The target is a TrmB N-terminal domain-containing transcription regulator from Methanosarcinales: MKTAVESLRDLGLTEYEAKVYAALVKIRSGTASDIHLVSGIPRSAVYGALNRLEERGIVEVQSSKPMRYRAVPPETALEKLKNDFVCESENALISLKEIYQTQKIEAREEAVWTISGVKNVSDKIIEMIRGAQTDIIFAASYPSFHEIAKTYPIFENVKGEIINKIEEGVTVRVTGSRSEELEEITKNIPGAQIRAFPADKSIAGGGLLITDGNEALITIVSENVNTRICDLTAIYTSGEGAVSIFKHFVETEWDASVSV

The starting design is an 85-residue minibinder: SEKKLVKWFKKEAKKLLKDQQKKADKFKGSDDEAVKAIKKFLKILMTENDDNPNPTVKSAKRHLQLLKVLVKIFDTVLESIEKAS

Structure prediction before any mutation:
């Protein structure tokens, strides 16, 4: 569990600012000397931290000799910090979207990116699905997918996103090994085109997602020998050449698959 | 030792990629766009395999497993192109 100081730093305070505020909460009010003694922060740094906390509106000043400071109640202070963080996040998004959009061509370079961990791979799948404008195709043969589903609800997290894209008019095709997971997709995602690999087809042991013919994600399931916990690893690429290879593969598998 | 096991996984990954590169190099349809893309992608994968400075045993094993899936995909694509020619 995080300390209060660690949480305040995550909300945008410096280490000294967080320690000064926490000290003031502890003592209710005090002089800069009192804060120095309680926090252990160099006296010269306490004054700077107090000025910044006052500017943020989470420390109040009493005009006296010596000057006294007190903490704004934690409920009010944290609400102010949260709102400031949201505002800065929105400002950053505006600026970064402009920069990101001027770099369209770079998104198609021939690099590959490795993604490790079930949550991180799931997040990437959702991002790719949300960004799809025309076509989504997924081909999977995961002998261990059932084991991953026990520990992380990938299908539940992705299902709603796929349904939304179908409603937007995006074509969704799914093919894979016959399994309980494929049957669940058939039952729960009306409008998706679903096929199964032929009964005698060798299982490849991986997954492939392609959106708009522009991005590809190749996933594998792995097991930690020591913990027996299944995990995911993926390669992401938007390189034109690499995507064409995976598109060729998935279209071949789709053509060979049978309707369910 | 862990250091020896990591070296073994990296060596196996390099061998797998080299064997696949030989298959692609011998392919009769060498002018095909997909064949050219496979050859280029294999070079990228070999460079990335060589440039990984200190993989763990776990990460080296996962990398080899992922490459095995990629090689099967490449074989399927090459086989498909051969049948169409």
């Amino acid at each position: 569990m995080k300390t209060a100081v660690e949480s305040l730093r995550d909300l945008g305070l410096t280490e000294y600012e967080a320690k000064v505020y926490a000290a003031l909460v502890k003592i209710r009010s005090g002089t800069a000397s009192d804060i120095h003694l309680v926090s252990g922060i160099p006296r010269s740094a306490v004054y700077g931290a107090l000025n910044r906390l006052e500017e943020r509106g989470i420390v109040e000043v009493q005009s006296s000799k010596p000057m006294r400071y007190r903490a704004v109640p934690p409920e009010t202070a944290l609400e102010k910090l949260k709102n400031d963080f949201v505002c800065e996040s929105e400002n950053a998004l505006i600026s970064l979207k402009e920069i990101y959009q001027t770099q369209k061509i770079e998104a198609r370079e021939e690099a590959v990116w490795t993604i490790s961990g079930v949550k991180n791979v799931s997040d990437k799948i959702i991002e790719m699905i949300r960004g799809a404008q025309t076509d989504i195709i997924f081909a999977a043969s995961y002998p261990s997918f059932h084991e991953i589903a026990k520990t992380y609800p990938i299908f539940e997290n992705v299902k709603g996103e796929i349904i939304n894209k179908i409603e937007e008019g995006v074509t969704v095709r799914v093919t894979g090994s016959r399994s309980e997971e494929l049957e669940e997709i058939t039952k729960n995602i009306p409008g998706a085109q679903i096929r199964a690999f032929p009964a005698d087809k060798s299982i490849a042991g991986g997954g492939l997602l392609i959106t708009d013919g522009n991005e590809a994600l190749i996933t594998i399931v792995s097991e930690n020998v020591n913990t027996r916990i299944c995990d995911l690893t993926a390669i992401y690429t938007s390189g034109e050449g690499a995507v064409s290879i995976f598109k060729h593969f998935v279209e071949t598998e789709w053509d060979a698959s049978v309707s369910v | 030792s862990e250091k020896k096991l990591v070296k073994w996984f990296k060596k196996e990954a390099k061998k797998l990629l080299k064997d696949q590169q030989k298959k692609a190099d011998k392919f009769k349809g060498s002018d095909d766009e997909a064949v050219k893309a496979i050859k280029k992608f294999l070079k990228i994968l070999m460079t990335e395999n060589d440039d990984n400075p200190n993989p763990t045993v776990k990460s080296a094993k996962r990398h080899l497993q992922l490459l095995k899936v990629l090689v099967k995909i490449f074989d399927t694509v090459l086989e498909s192109i051969e049948k169409a020619s």

The site combines a helical stretch of the target, including G241, I245, F246, H248 and F249, with strands carrying I218, I220, S222, T233 and I235 and a loop bearing V112. The binder meets it with its second helix, through residues such as A37 and F41, and its third, from R62 to S80. All structures and effects on binding here are computed predictions, and none has been measured.

Problem: In the binder's second helix, A37 rests against the target's G241 and I245, while E48 grazes V112. True or false: A37N/E48A is predicted to outperform the starting design.

Solution: False, the two are predicted to tie. N37 keeps both contacts and adds a hydrogen bond to the target's S244, while A48 makes no lasting contact. Either both substitutions matter little or their effects cancel. Neither is kept.

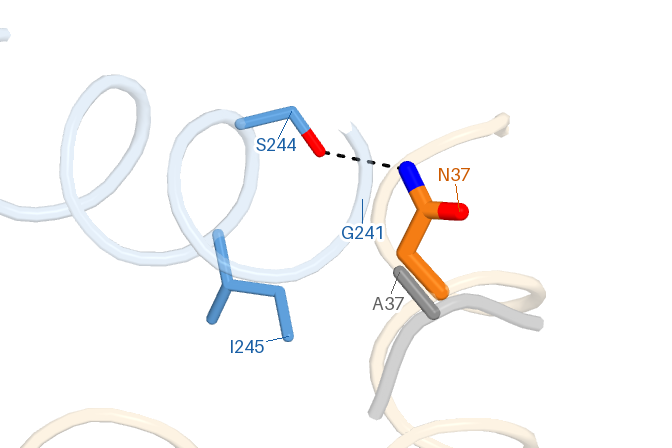
A37N beside the target's G241, S244 and I245, with the old side chain gray, the new one orange and target residues blue. In every panel, a dashed line is a polar contact in that particular model; the text counts only contacts that most of the models share.

Problem: Does A37W, at the same spot against the target's G241 and I245, hurt predicted binding?

Solution: Yes, it hurts, and the binder can no longer be placed with confidence. Tryptophan's double ring probably needs more room than there is this close to the target helix. A37 stays.

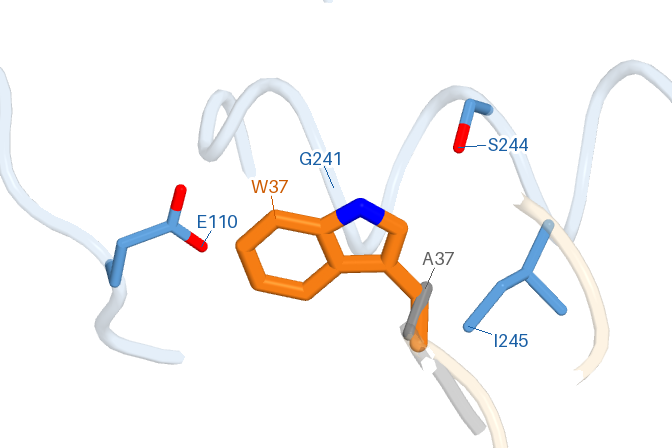
A37W with the target's E110, G241, S244 and I245.

Problem: The binder's F41, also in the second helix, touches the target's V112, A242, I245 and F246. For predicted binding, is F41N an upgrade or a downgrade?

Solution: A downgrade, with no reliable model of the complex. A small polar amide is presumably a poor replacement for a ring that covers so much hydrophobic surface. F41 stays.

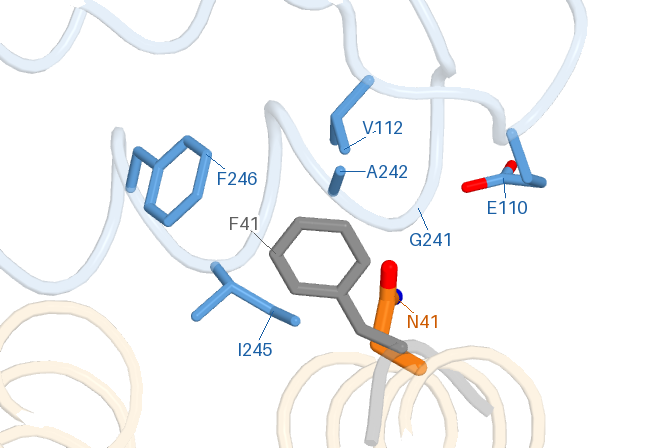
F41N among the target's E110, V112, G241, A242, I245 and F246.

Problem: K58, in the binder's third helix, just brushes the target's N224. Would K58Q tighten or loosen the modelled grip?

Solution: Tighten it. Q58 has no steady partner on the target in this model, so the contacts do not explain the gain. The K58Q variant becomes the working design.

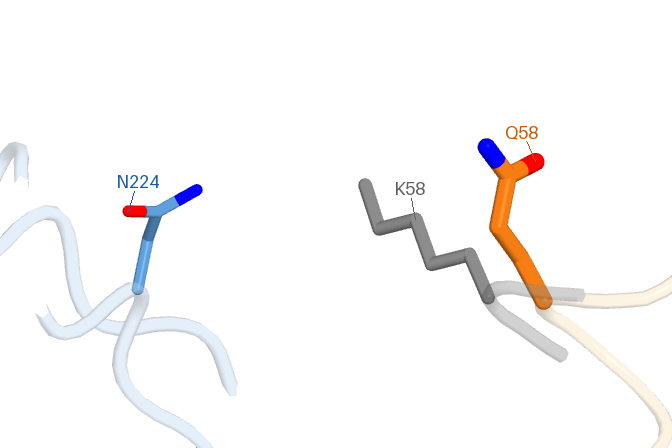
K58Q near the target's N224.

Problem: Farther along the third helix, the binder's V77 sits against the target's H248 and F249. Is complex formation predicted to be favoured or disfavoured by V77I?

Solution: Strongly disfavoured, and the binder's placement becomes uncertain. Isoleucine is only one carbon larger than valine, which suggests a very close fit against these two rings. V77 stays.

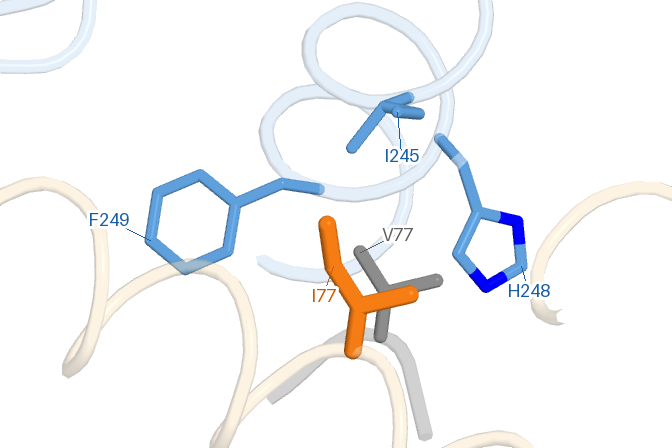
V77I with the target's I245, H248 and F249.

Problem: The binder's A37 lies against the target's G241 and I245, and I81, late in the third helix, skims H248. Does A37Y/I81N reduce the predicted hold on the target?

Solution: Yes, greatly. Y37 still meets G241 and I245, and N81 slips out of regular contact. New packing of the binder's T76 and S80 against the target's T252 and H248 does not compensate. Crowding at 37 would fit the tryptophan result, but I81N may share the blame. Both are dropped.

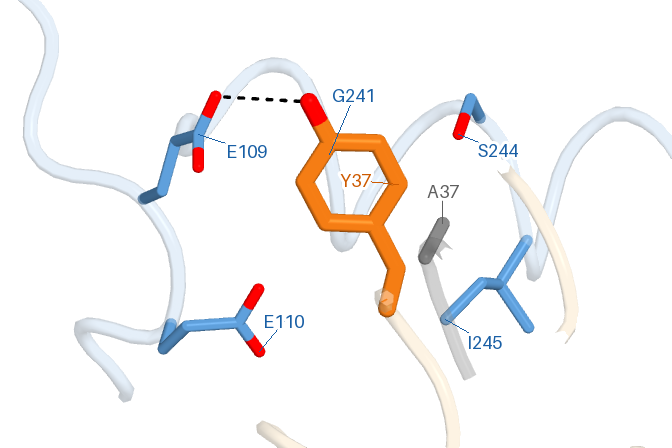
A37Y with the target's E109, E110, G241, S244 and I245.

Problem: A34, in the binder's second helix, makes only glancing contact with the target's I245 and H248. True or false: A34L is expected to bind better than the working design.

Solution: True, it is expected to bind better. L34 settles against the target's S244 and H248, apparently spanning a gap that alanine is too short to fill. A34L joins the working design.

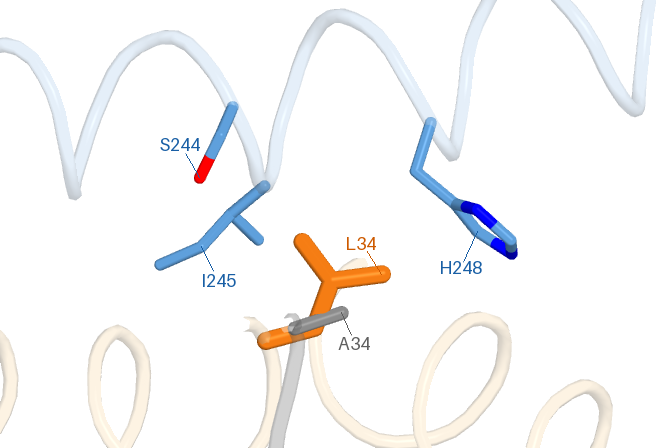
A34L with the target's S244, I245 and H248.

Problem: In the binder's third helix, R62 leans on the target's S222, and Q65 lightly touches I220 and S222. Does R62Q/Q65E hurt computed binding?

Solution: No, it helps. Q62 forms a hydrogen bond to S222, E65 remains at the fringe, and the binder's E48 now rests on the target's V112. A shorter, neutral amide may suit the serine hydroxyl better than arginine does, though the two substitutions cannot be credited separately. Both are carried forward.

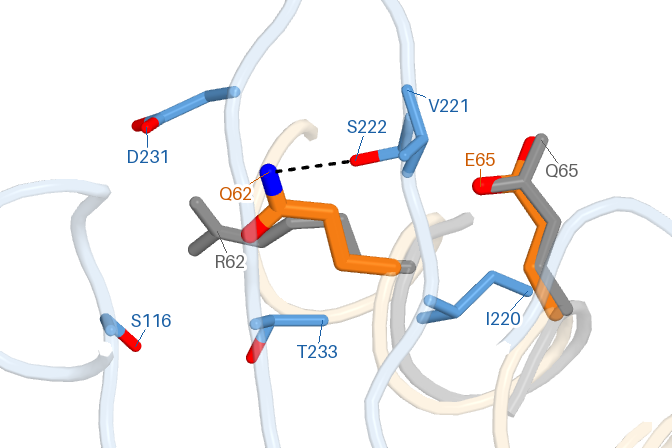
R62Q/Q65E with the target's S116, I220, V221, S222, D231 and T233.

Problem: The binder's A37 contacts the target's G241 and I245. K61, in the third helix, lies against V225 and hydrogen-bonds to the backbone of E223. Is A37I/K61Q a predicted upgrade or downgrade?

Solution: A large downgrade. I37 keeps the same neighbours, but Q61 loses the hydrogen bond and hardly reaches V225. The binder's F41 gains contact with I245, while E48 lets go of V112 and T114, and F74 of F246. A branched side chain at 37 may shift the binder, or the lost lysine bond may be responsible. Neither substitution is kept.

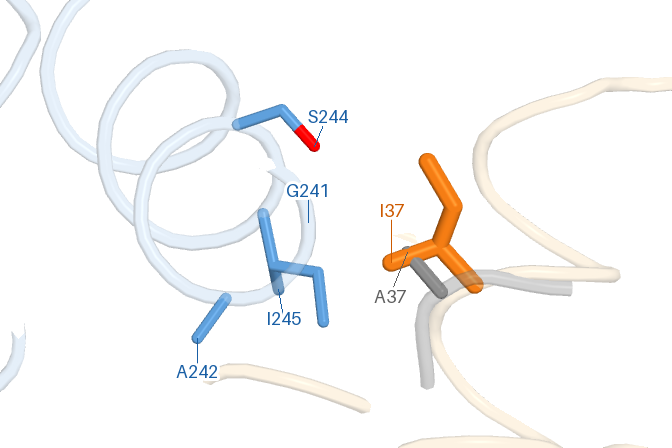
A37I with the target's G241, A242, S244 and I245.

Problem: The binder's E48 rests on the target's V112 and hydrogen-bonds to T114. Would E48M be expected to tighten or loosen the grip?

Solution: Neither, likely. M48 keeps the V112 contact without the hydrogen bond, and the binder's E65 takes over from Q62 in bonding to the target's S222. The T114 bond seems to be worth little. E48 stays.

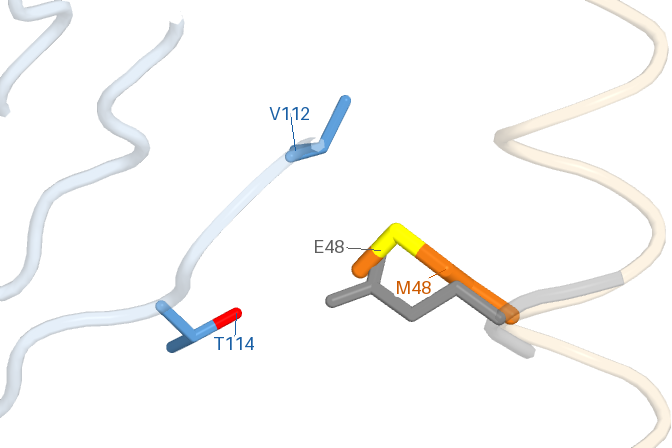
E48M beside the target's V112 and T114.

Problem: In the binder's third helix, I73 lies against the target's F246 and F249, and V77 against H248 and F249. Does I73M/V77W favour or disfavour the predicted complex?

Solution: It strongly disfavours it. M73 keeps its partners and also reaches the target's L208, but W77 retains only H248. The binder's T76 loses F249, and S80 loses its hydrogen bond to H248. Given the V77I result, tryptophan probably pries this end of the helix away, although I73M is not tested alone. Both are discarded.

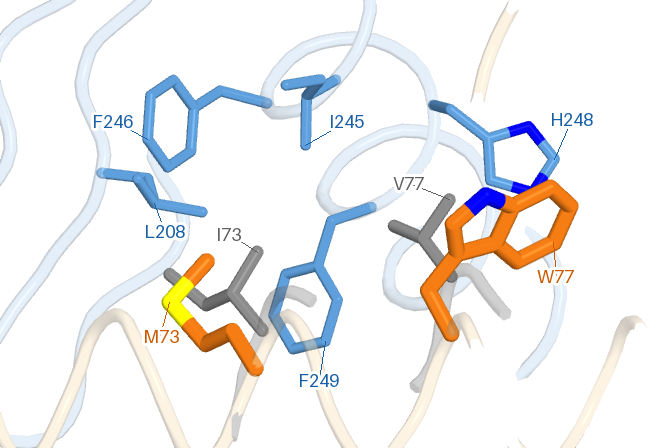
I73M/V77W with the target's L208, I245, F246, H248 and F249.

Problem: K72, in the binder's third helix, only grazes the target's loop residue A204. Does K72S weaken the modelled hold?

Solution: No, the hold is essentially unaffected. S72 has no consistent contact, and the binder's E48 again loses its bond to T114 at no apparent cost. Position 72 looks peripheral, and the working design is unchanged.

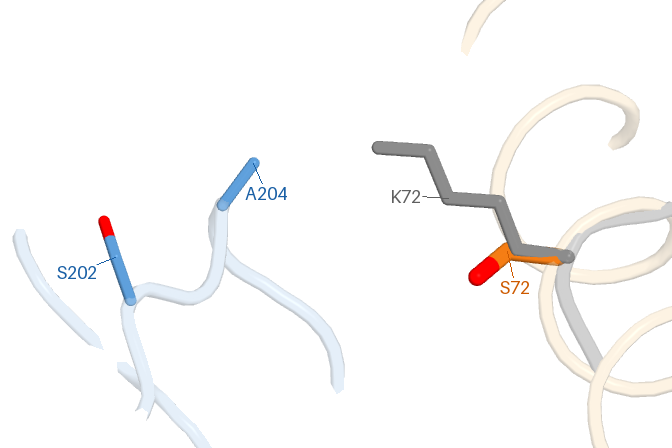
K72S near the target's S202 and A204.

Problem: Midway along the binder's third helix, V69 touches the target's I220, and L70 touches I218 and F246. True or false: V69F/L70I would beat the working design in predicted binding.

Solution: True, it would. F69 spreads across the target's I203, G206, G207, L208, I218 and I220, while I70 keeps leucine's partners. The binder's F41 also gains T237, and I73 gains L208. The two glycines, lacking side chains, plausibly leave a hollow that suits a flat ring, though no variant separates F69 from I70. Both enter the working design.

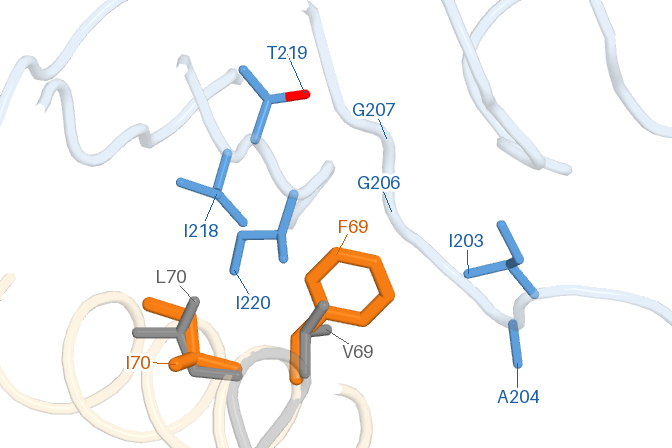
V69F/L70I with the target's I203, A204, G206, G207, I218, T219 and I220.

Problem: The binder's V77 still sits against the target's H248 and F249. Does V77A harm predicted binding?

Solution: Yes, it does. A77 loses F249 and scarcely reaches H248, and the binder's S80 loses its bond to H248, although L34 picks up I245. Alanine seems to underfill a space that isoleucine and tryptophan overfill. V77 is retained.

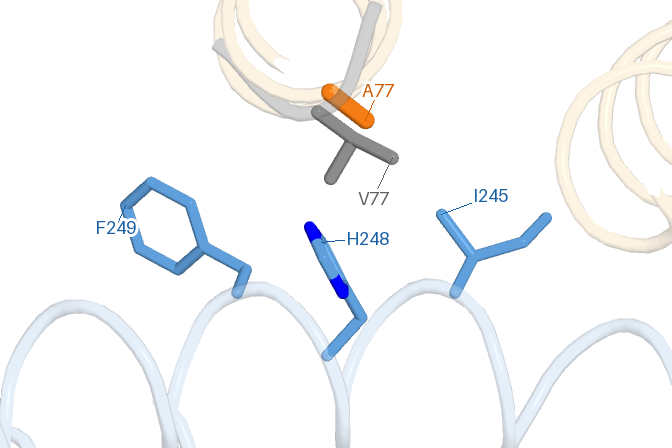
V77A with the target's I245, H248 and F249.

Problem: L66, in the binder's third helix, nestles among the target's I218, I220, T233, A234 and I235. Is L66W an upgrade or a downgrade for computed binding?

Solution: A downgrade. W66 reaches T114 and hydrogen-bonds to T233, but gives up I218 and A234. The binder's Q58 and K61 gain bonds to the target's backbone, and F41 trades T237 for I245, while I44 and E48 lose V112. The large ring probably disturbs the seating of both helices, at a cost the extra hydrogen bonds do not repay. L66 stays.

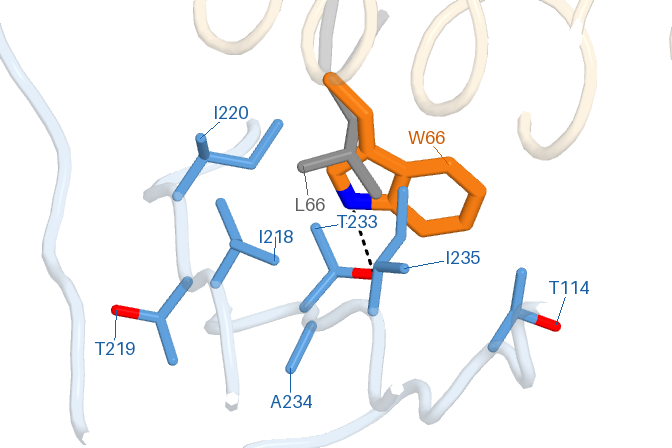
L66W with the target's T114, I218, T219, I220, T233, A234 and I235.

Problem: In the binder's third helix, Q58 now rests against the target's N224, and F74 against I245 and F246. Would Q58S/F74Y tighten or loosen the predicted grip?

Solution: Loosen it. S58 only brushes N224, while Y74 keeps both partners. The tyrosine hydroxyl may be unwelcome in such hydrophobic surroundings, or the shorter serine may cost useful contact. This trial cannot tell which, and neither substitution is kept.

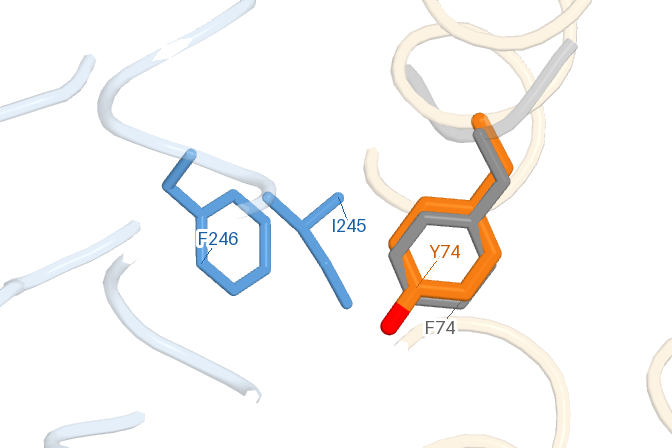
F74Y beside the target's I245 and F246.

The best design overall carries A34L/K58Q/R62Q/Q65E/V69F/L70I. It has a confidently modelled interface and is predicted to bind far better than the starting design.

Its sequence is: SEKKLVKWFKKEAKKLLKDQQKKADKFKGSDDELVKAIKKFLKILMTENDDNPNPTVQSAKQHLELLKFIVKIFDTVLESIEKAS

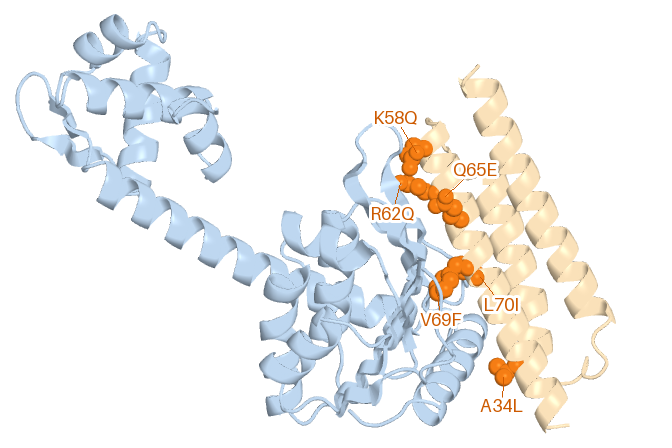
The whole final complex, with the target pale blue, the binder pale orange and the side chains that differ from the start shown as orange spheres.

For this target, the predictions favour a closely fitted hydrophobic face on two helices. On the binder's second helix, that means leucine at 34 reaching the target's S244 and H248, a small residue at 37 opposite G241, and phenylalanine at 41 over V112, A242 and F246. On the third, it means leucine at 66 against the strands, phenylalanine at 69 over G206 and G207 (tested only with isoleucine at 70), I73 and F74 around the target's F246, and valine at 77 against H248 and F249.

Polar side chains suit the edges: glutamine at the binder's 58 and 62, the latter tested only with glutamate at 65, and S80 bonding to the target's H248. Binder positions 48 and 72 appear tolerant. The predictions argue against bulk at 37, a small polar residue at 41, tryptophan at 66, and either growing or shrinking V77. An added hydrogen bond is no guarantee of a predicted gain, and larger side chains seem to pay only where the target leaves room.